Target, hydrogenase maturation factor HybG from Kluyvera ascorbata: MCIGVPGKIVAVGESIHEPAWVEINAIKRQINLSLVCENSPQELLGCWVLVHVGFAMSIIDEDEAGNIMEILKKISGEAIIP

Starting binder, an 87-residue minibinder: SDEEKLKILINIAISTIRKFIKKGGISKKEAKKFFKEPSSVKGIDKLIELVKKSKNGSSEIRDPLIDFLKDFRDLFAKYEEAKKAKQ

Here is the predicted structure of the unmutated complex.
Amino acid sequence: MCIGVPGKIVAVGESIHEPAWVEINAIKRQINLSLVCENSPQELLGCWVLVHVGFAMSIIDEDEAGNIMEILKKISGEAIIP
Amino acid sequence: SDEEKLKILINIAISTIRKFIKKGGISKKEAKKFFKEPSSVKGIDKLIELVKKSKNGSSEIRDPLIDFLKDFRDLFAKYEEAKKAKQ
Repeated sequence: MCIGVPGKIVAVGESIHEPAWVEINAIKRQINLSLVCENSPQELLGCWVLVHVGFAMSIIDEDEAGNIMEILKKISGEAIIP
Repeated sequence: SDEEKLKILINIAISTIRKFIKKGGISKKEAKKFFKEPSSVKGIDKLIELVKKSKNGSSEIRDPLIDFLKDFRDLFAKYEEAKKAKQ
């Protein structure tokens, strides 16, 4: 339906081949960093990312994350509050 | 407005596509054709077909890019509907 949800990278491994974790609305999920990692996954710790179908698609800033989150709440329904 | 919100999401999606289009096996020359043509559902569908036929990217990158592009196409269609409703 949509291009993804914002999430914050909260844990990474030593390489992109090891599990990494993103937090979305206080829920931690595994995430694939291969599309956004340029040098090492440690560079991504604490970054906000756009999460789509288990992948971090792009690095976004906190303002972009907030804008996306607000828009997603209105598109998915006005009665749904996290 | 709904049109403005959809445009914000579209701009983020375009930025995302630009960042990893080469990783999906699409050359800079091929991507340039997509961004020079008027944005349209047909243009996005052409880009999806180019990524599907590319031999330069791995399936680990190509498949998530294709999934993203399909959702981008749907978002863009909603944006175009919102624009027409304001006429």

The site spans the target's N-terminus, a strand surface carrying Leu50, His52, Phe55 and Met57, nearby loops, and a helix bearing Ile68, Ile71 and Lys74. The binder meets it with helices 1 and 4. All structures and binding effects here are computed, and none has been tested experimentally. Each design mutates the parent, the best binder so far, and is compared with it.

The first design has alanine in place of Pro64 and phenylalanine in place of Lys78, both in helix 4, and computed binding goes down sharply. The proline lies against target Leu35 and Phe55, whereas the smaller alanine reaches only Phe55. Phe78 finds no steady partner, and binder Thr16 loses its hydrogen bond to target Ser58.

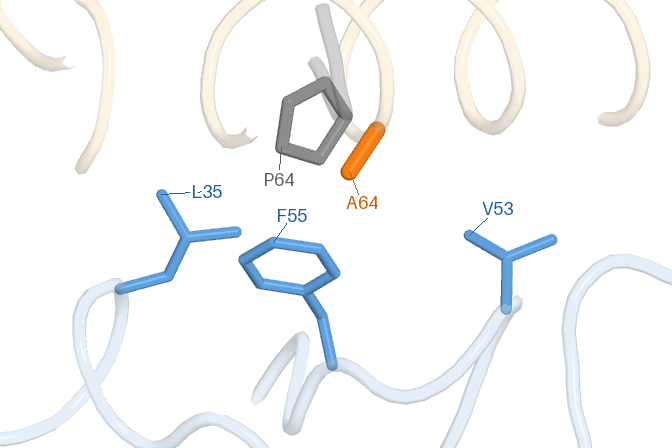
Alanine in place of Pro64, near target Leu35, Val53 and Phe55; close-ups show old side chains gray, new ones orange and target residues blue. In every panel, a dashed line is a polar contact in that particular model; the text follows the consensus of the predictions, so the two can differ.

Methionine in place of Asp2, alanine in place of Pro64 and serine in place of Asp71 are together predicted to impair binding. The methionine reaches target Lys74, but the alanine again misses target Leu35. The serine trades target Cys2 and His52 for Ile3. The whole binder shifts, which blurs each mutation's role.

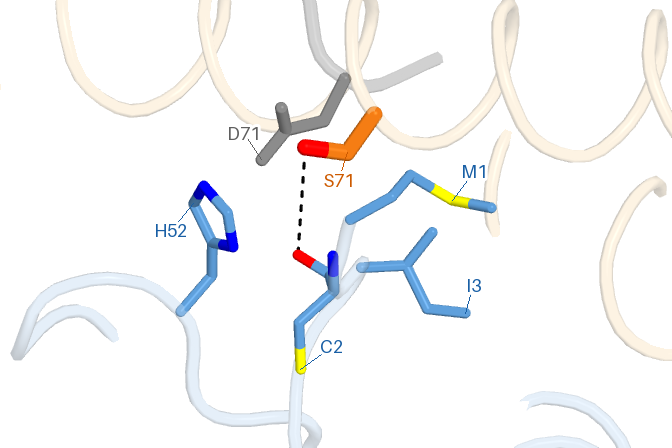
Serine in place of Asp71, with target Met1, Cys2, Ile3 and His52.

With isoleucine in place of Thr16 (helix 1) and leucine in place of Phe72 (helix 4), computed binding is essentially unchanged. Isoleucine keeps target Met57 but lacks the hydroxyl that bonds to Ser58. The leucine settles against target Ile3 as the binder moves, so gains may offset losses. The starting binder remains the parent.

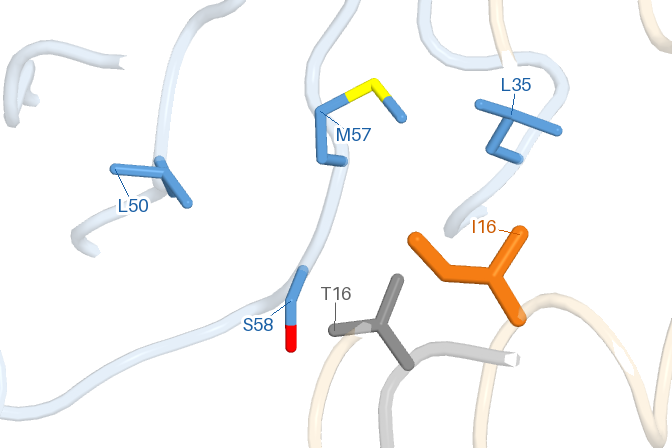
Isoleucine in place of Thr16, with target Leu35, Leu50, Met57 and Ser58.

Valine in place of Leu9, with leucine in place of Glu60, is computed to be strongly unfavorable. Leu9, in helix 1, spans target Ile68 and Ile71. The shorter valine gives up Ile68 and meets Ile3, which binder Ala13 loses. Position 60 only grazes target Phe55 either way, so suspicion falls on the valine.

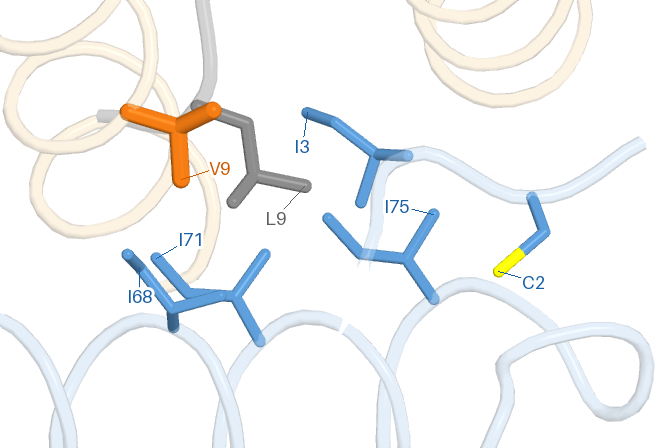
Valine in place of Leu9, with target Ile3, Ile68 and Ile71.

Computed binding goes down with alanine in place of Pro64 and leucine in place of Lys78. The leucine makes a nonpolar contact with target Met1, but position 64 again loses target Leu35, and binder Asp71 no longer hydrogen-bonds to target His52.

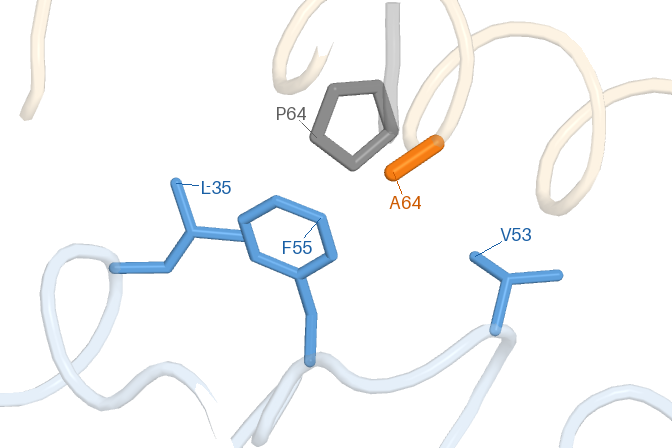
Alanine in place of Pro64, with target Leu35, Val53 and Phe55.

Arginine in place of Ser15 and asparagine in place of Phe20, both in helix 1, are predicted to improve binding. The serine has no steady partner, while the longer arginine forms a salt bridge with target Glu64 and a hydrogen bond to the Ile59 backbone. Asparagine replaces a nonpolar contact with target Met57 by a hydrogen bond to its backbone. This design becomes the parent.

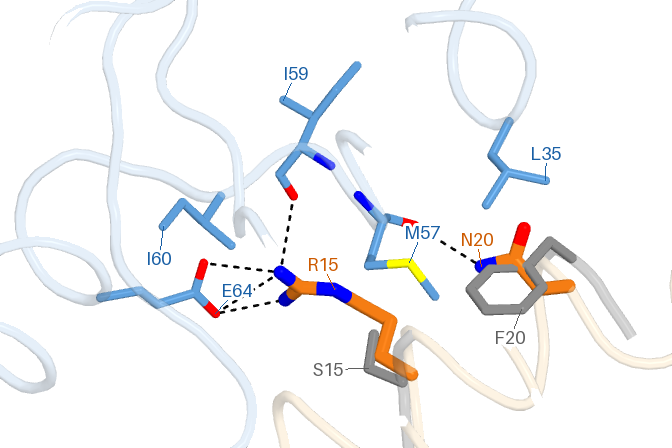
Arginine in place of Ser15 and asparagine in place of Phe20, with target Met57, Ile59 and Glu64.

Alanine in place of Ile8, with proline in place of Glu60, is computed to be unfavorable. Both binder positions merely skim the target before and after, so the contacts offer little explanation.

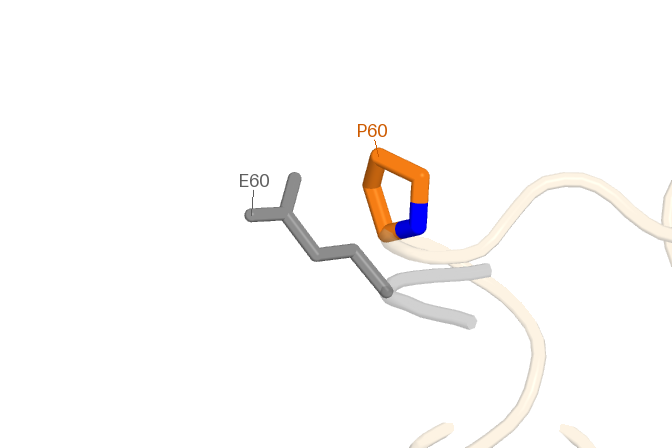
Proline in place of Glu60, with no target residue close enough to draw.

Valine in place of Arg15 and leucine in place of Asp74 leave computed binding about level, and the parent is kept. Valine loses the links to target Ile59 and Glu64, while leucine keeps the aspartate's contact with target Met1. Either the arginine contributes little or the leucine compensates.

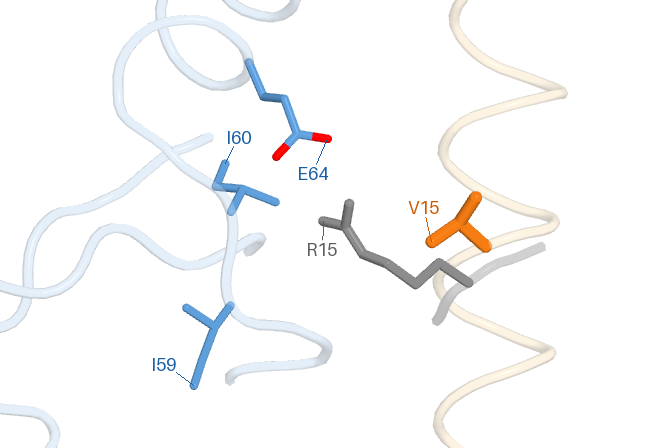
Valine in place of Arg15, with target Ile59, Ile60 and Glu64.

Computed binding goes up with alanine in place of Asp63 and serine in place of Asp71, both in helix 4. Position 63 makes no steady contact in either form. The serine exchanges a hydrogen bond to target His52 for one to the Cys2 backbone and nestles against Ile3. A small hydroxyl group may suit this spot, although the earlier design containing it, which also lacks Pro64, fares worse. Both mutations are carried forward.

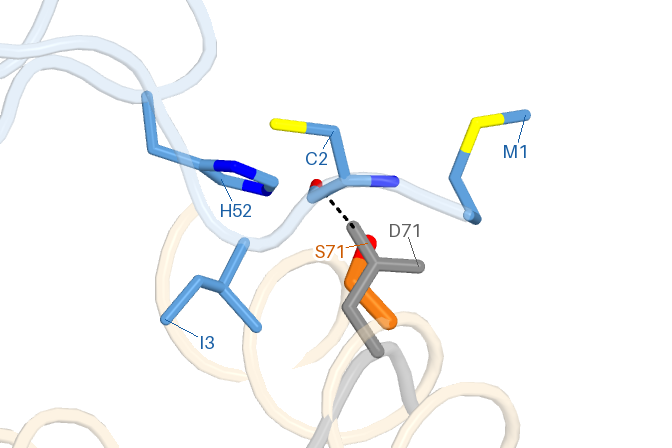
Serine in place of Asp71, with target Met1, Cys2, Ile3 and His52.

The next design has aspartate in place of Lys5, glutamate in place of Ile61 and serine in place of Asp67, and is computed to be favorable. In helix 1, Lys5 puts a positive charge beside target Lys74, and aspartate turns that likely repulsion into a salt bridge. In helix 4, the serine hydrogen-bonds to target His52, which the old aspartate only brushes, and the glutamate retains target Leu35. Their separate contributions are unresolved, and all three enter the parent.

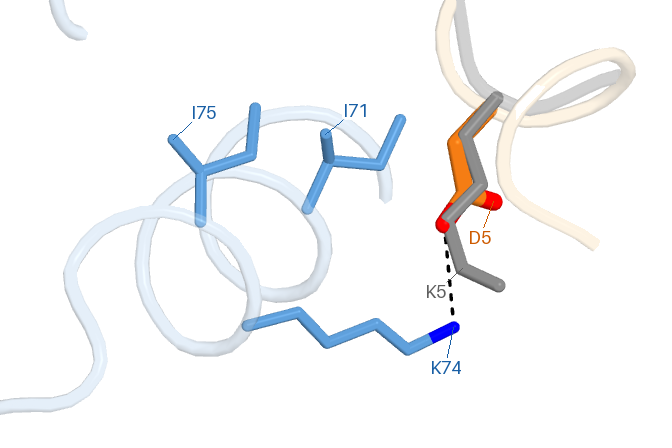
Aspartate in place of Lys5, with target Ile71, Lys74 and Ile75.

Glutamate in place of Asp5, alanine in place of Ile8 and methionine in place of Leu65 are predicted to impair binding. The salt bridge to target Lys74 survives, and position 65 stays marginal. Alanine, however, gives up most of the contact with target Ile71, and binder Pro64 loses target Leu35, suggesting a looser nonpolar fit.

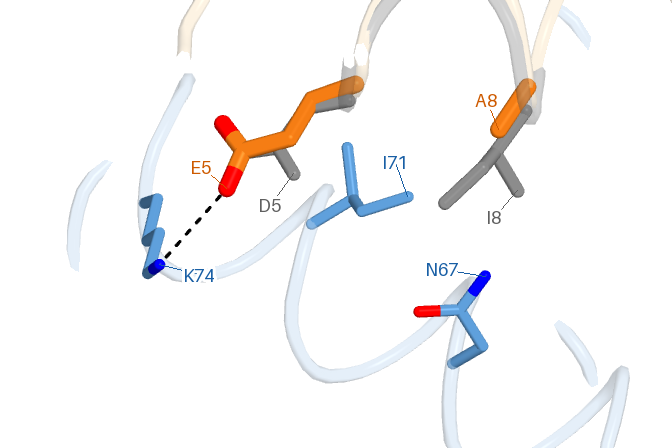
Glutamate in place of Asp5 and alanine in place of Ile8, with target Asn67, Ile71 and Lys74.

With alanine in place of both Leu69 and Asp74, computed binding goes down. Position 74 no longer reaches target Met1. Leu69 has no steady target partner, so any cost there is probably indirect, perhaps through the binder's own fold.

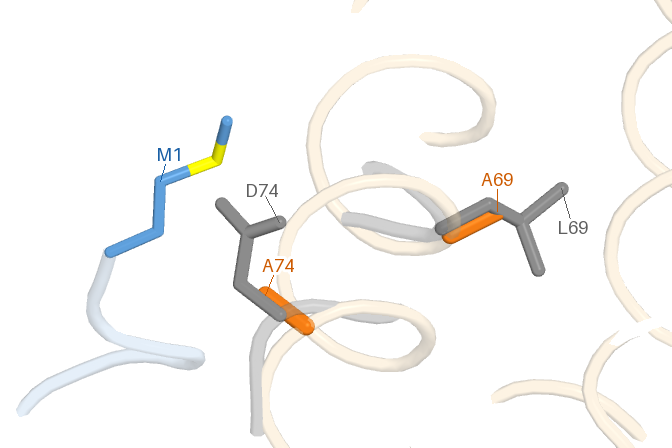
Alanine in place of Leu69 and Asp74, with target Met1.

Isoleucine in place of Thr16, paired with alanine in place of Pro64, is computed to be unfavorable. Isoleucine adds target Leu50 but forfeits the hydrogen bond to Ser58. In this parent the proline covers target Leu35, Phe55 and Met57, of which alanine retains only Phe55.

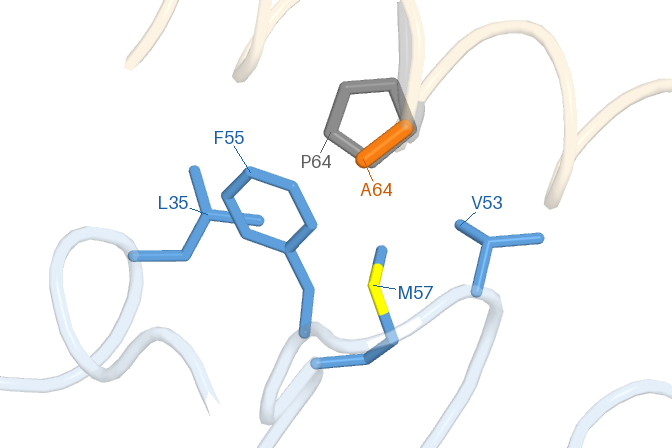
Alanine in place of Pro64, with target Leu35, Phe55 and Met57.

Isoleucine in place of Thr16 and tyrosine in place of Phe34 are predicted to impair binding. Position 34, in helix 2, makes no steady target contact, which points toward the isoleucine. It reaches target Leu50, but the hydrogen bond to Ser58 disappears, as does that from binder Arg15 to target Ile59.

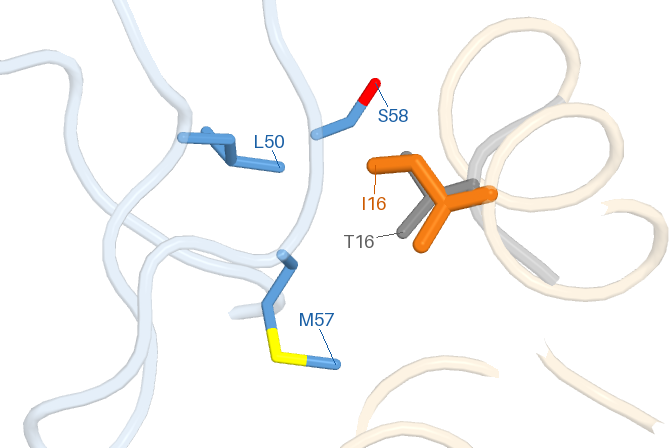
Isoleucine in place of Thr16, with target Leu50, Met57 and Ser58.

Computed binding goes down with methionine in place of Asp2, isoleucine in place of Thr16 and alanine in place of Pro64. The methionine finds no lasting partner, the isoleucine cannot hydrogen-bond to target Ser58, and the alanine loses target Leu35 and Met57. Binder Asn20 also releases the target Met57 backbone.

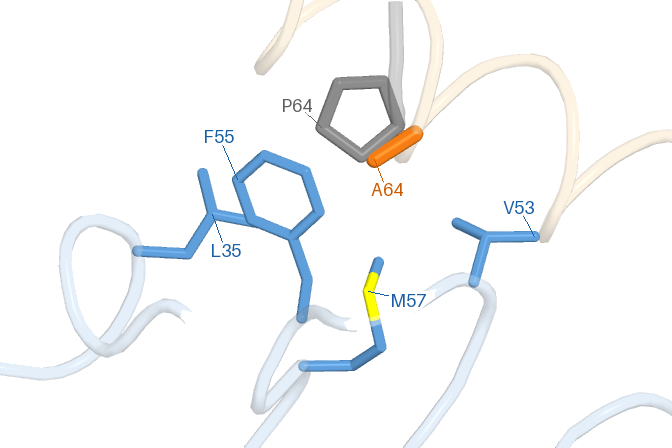
Alanine in place of Pro64, with target Leu35, Phe55 and Met57.

Tryptophan in place of Leu9 and lysine in place of Asp74 are predicted to impair binding severely. The large ring keeps target Ile68 and Ile71 and adds Ile3, Gly4 and Leu72. Yet binder Ala13 loses target Ile3, binder Ser71 loses its bond to target Cys2, and the new lysine misses target Met1. Given the valine result, position 9 may need a side chain of about leucine's size.

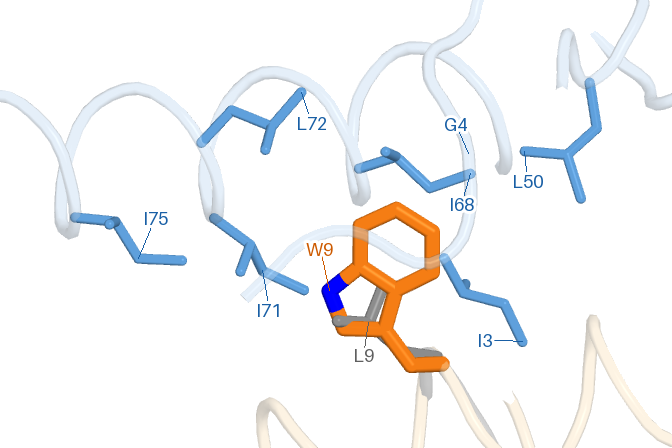
Tryptophan in place of Leu9, with target Ile3, Gly4, Ile68, Ile71 and Leu72.

Glutamine in place of Asp5, with isoleucine in place of Thr16, is computed to be unfavorable. Neutral glutamine still touches target Ile71 but cannot form the salt bridge with Lys74. Isoleucine again removes the hydrogen bond to target Ser58, and either loss could matter.

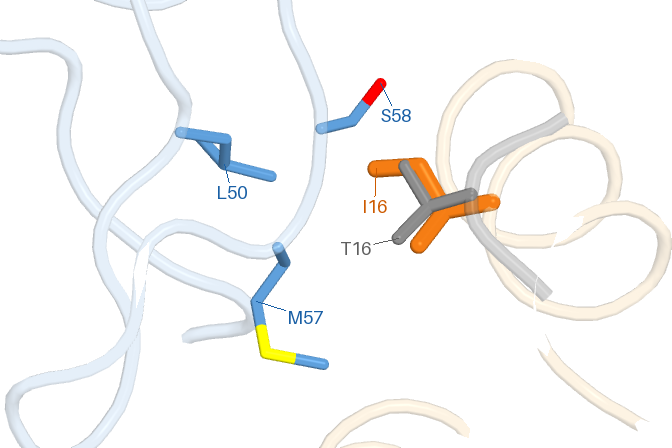
Isoleucine in place of Thr16, with target Leu50, Met57 and Ser58.

With isoleucine in place of Thr16, alanine in place of Pro64 and valine in place of Ile66, computed binding goes down. Position 66 has no steady partner before or after. The other mutations again cost the hydrogen bond to target Ser58 and the proline's contacts with target Leu35 and Met57.

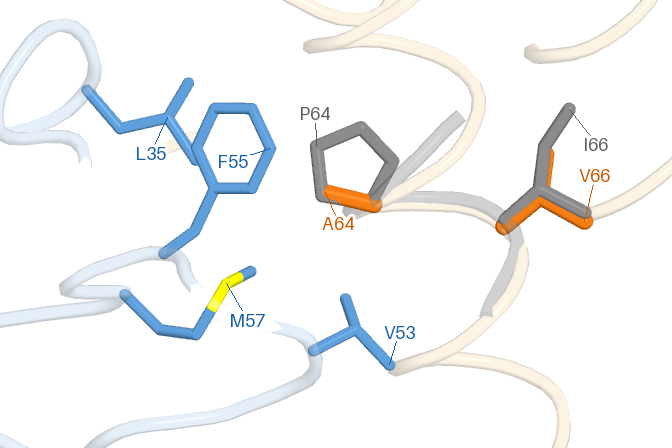
Alanine in place of Pro64 and valine in place of Ile66, with target Leu35, Phe55 and Met57.

Threonine in place of Ile8, glutamine in place of Lys28 and asparagine in place of Lys53 are computed to be roughly neutral, and the parent stands. Threonine, branched like isoleucine, preserves the contact with target Ile71, and neither of the other positions engages the target. Binder Arg15 loses its bond to target Ile59, which suggests that bond is dispensable.

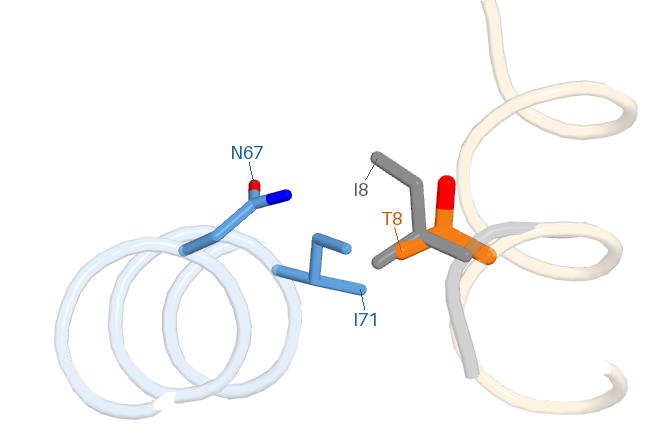
Threonine in place of Ile8, with target Asn67 and Ile71.

The best design overall carries Asp5, Arg15, Asn20, Glu61, Ala63, Ser67 and Ser71. Its interface is modeled with confidence, and its computed binding is far better than that of the starting binder.

Final binder: SDEEDLKILINIAIRTIRKNIKKGGISKKEAKKFFKEPSSVKGIDKLIELVKKSKNGSSEERAPLISFLKSFRDLFAKYEEAKKAKQ

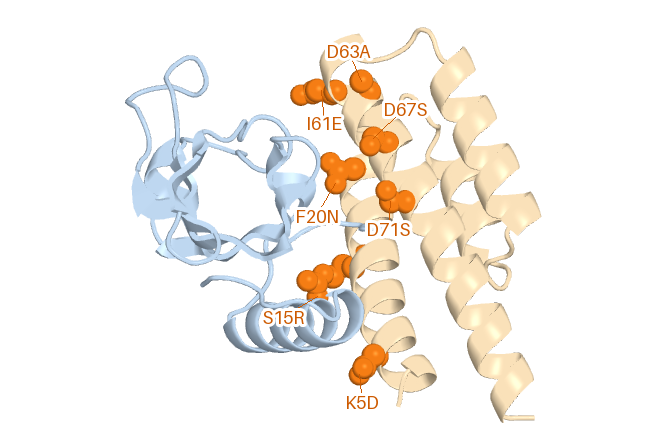
The final complex, with the target pale blue, the binder pale orange and side chains that differ from the start as orange spheres.

For this target, the predictions favor a closely fitted nonpolar center. Binder Leu9 and Ile12 cover the target helix around Ile68, with a branched residue at position 8 against target Ile71. Binder Pro64 rests on target Leu35, Phe55 and Met57. Binder Phe68, never varied, spans target Ile3, Leu50, His52 and Met57, while binder Ala13 and Leu75 also meet Ile3.

Around this center they favor matched polar groups: aspartate at binder position 5 facing target Lys74, threonine at 16 for target Ser58, asparagine at 20 for the target Met57 backbone, and serines at 67 and 71 for target His52 and the Cys2 backbone. Arginine at 15 pairs with target Glu64 but appears replaceable, and aspartate or leucine at 74 maintains contact with target Met1.

The predictions argue against a positive charge facing target Lys74, a much smaller or larger residue at binder position 9, alanine at 8 or 64, and alanine or lysine at 74. Isoleucine at 16 appears only in neutral or unfavorable designs. Because every mutation is made alongside others, these single-position preferences remain inferences.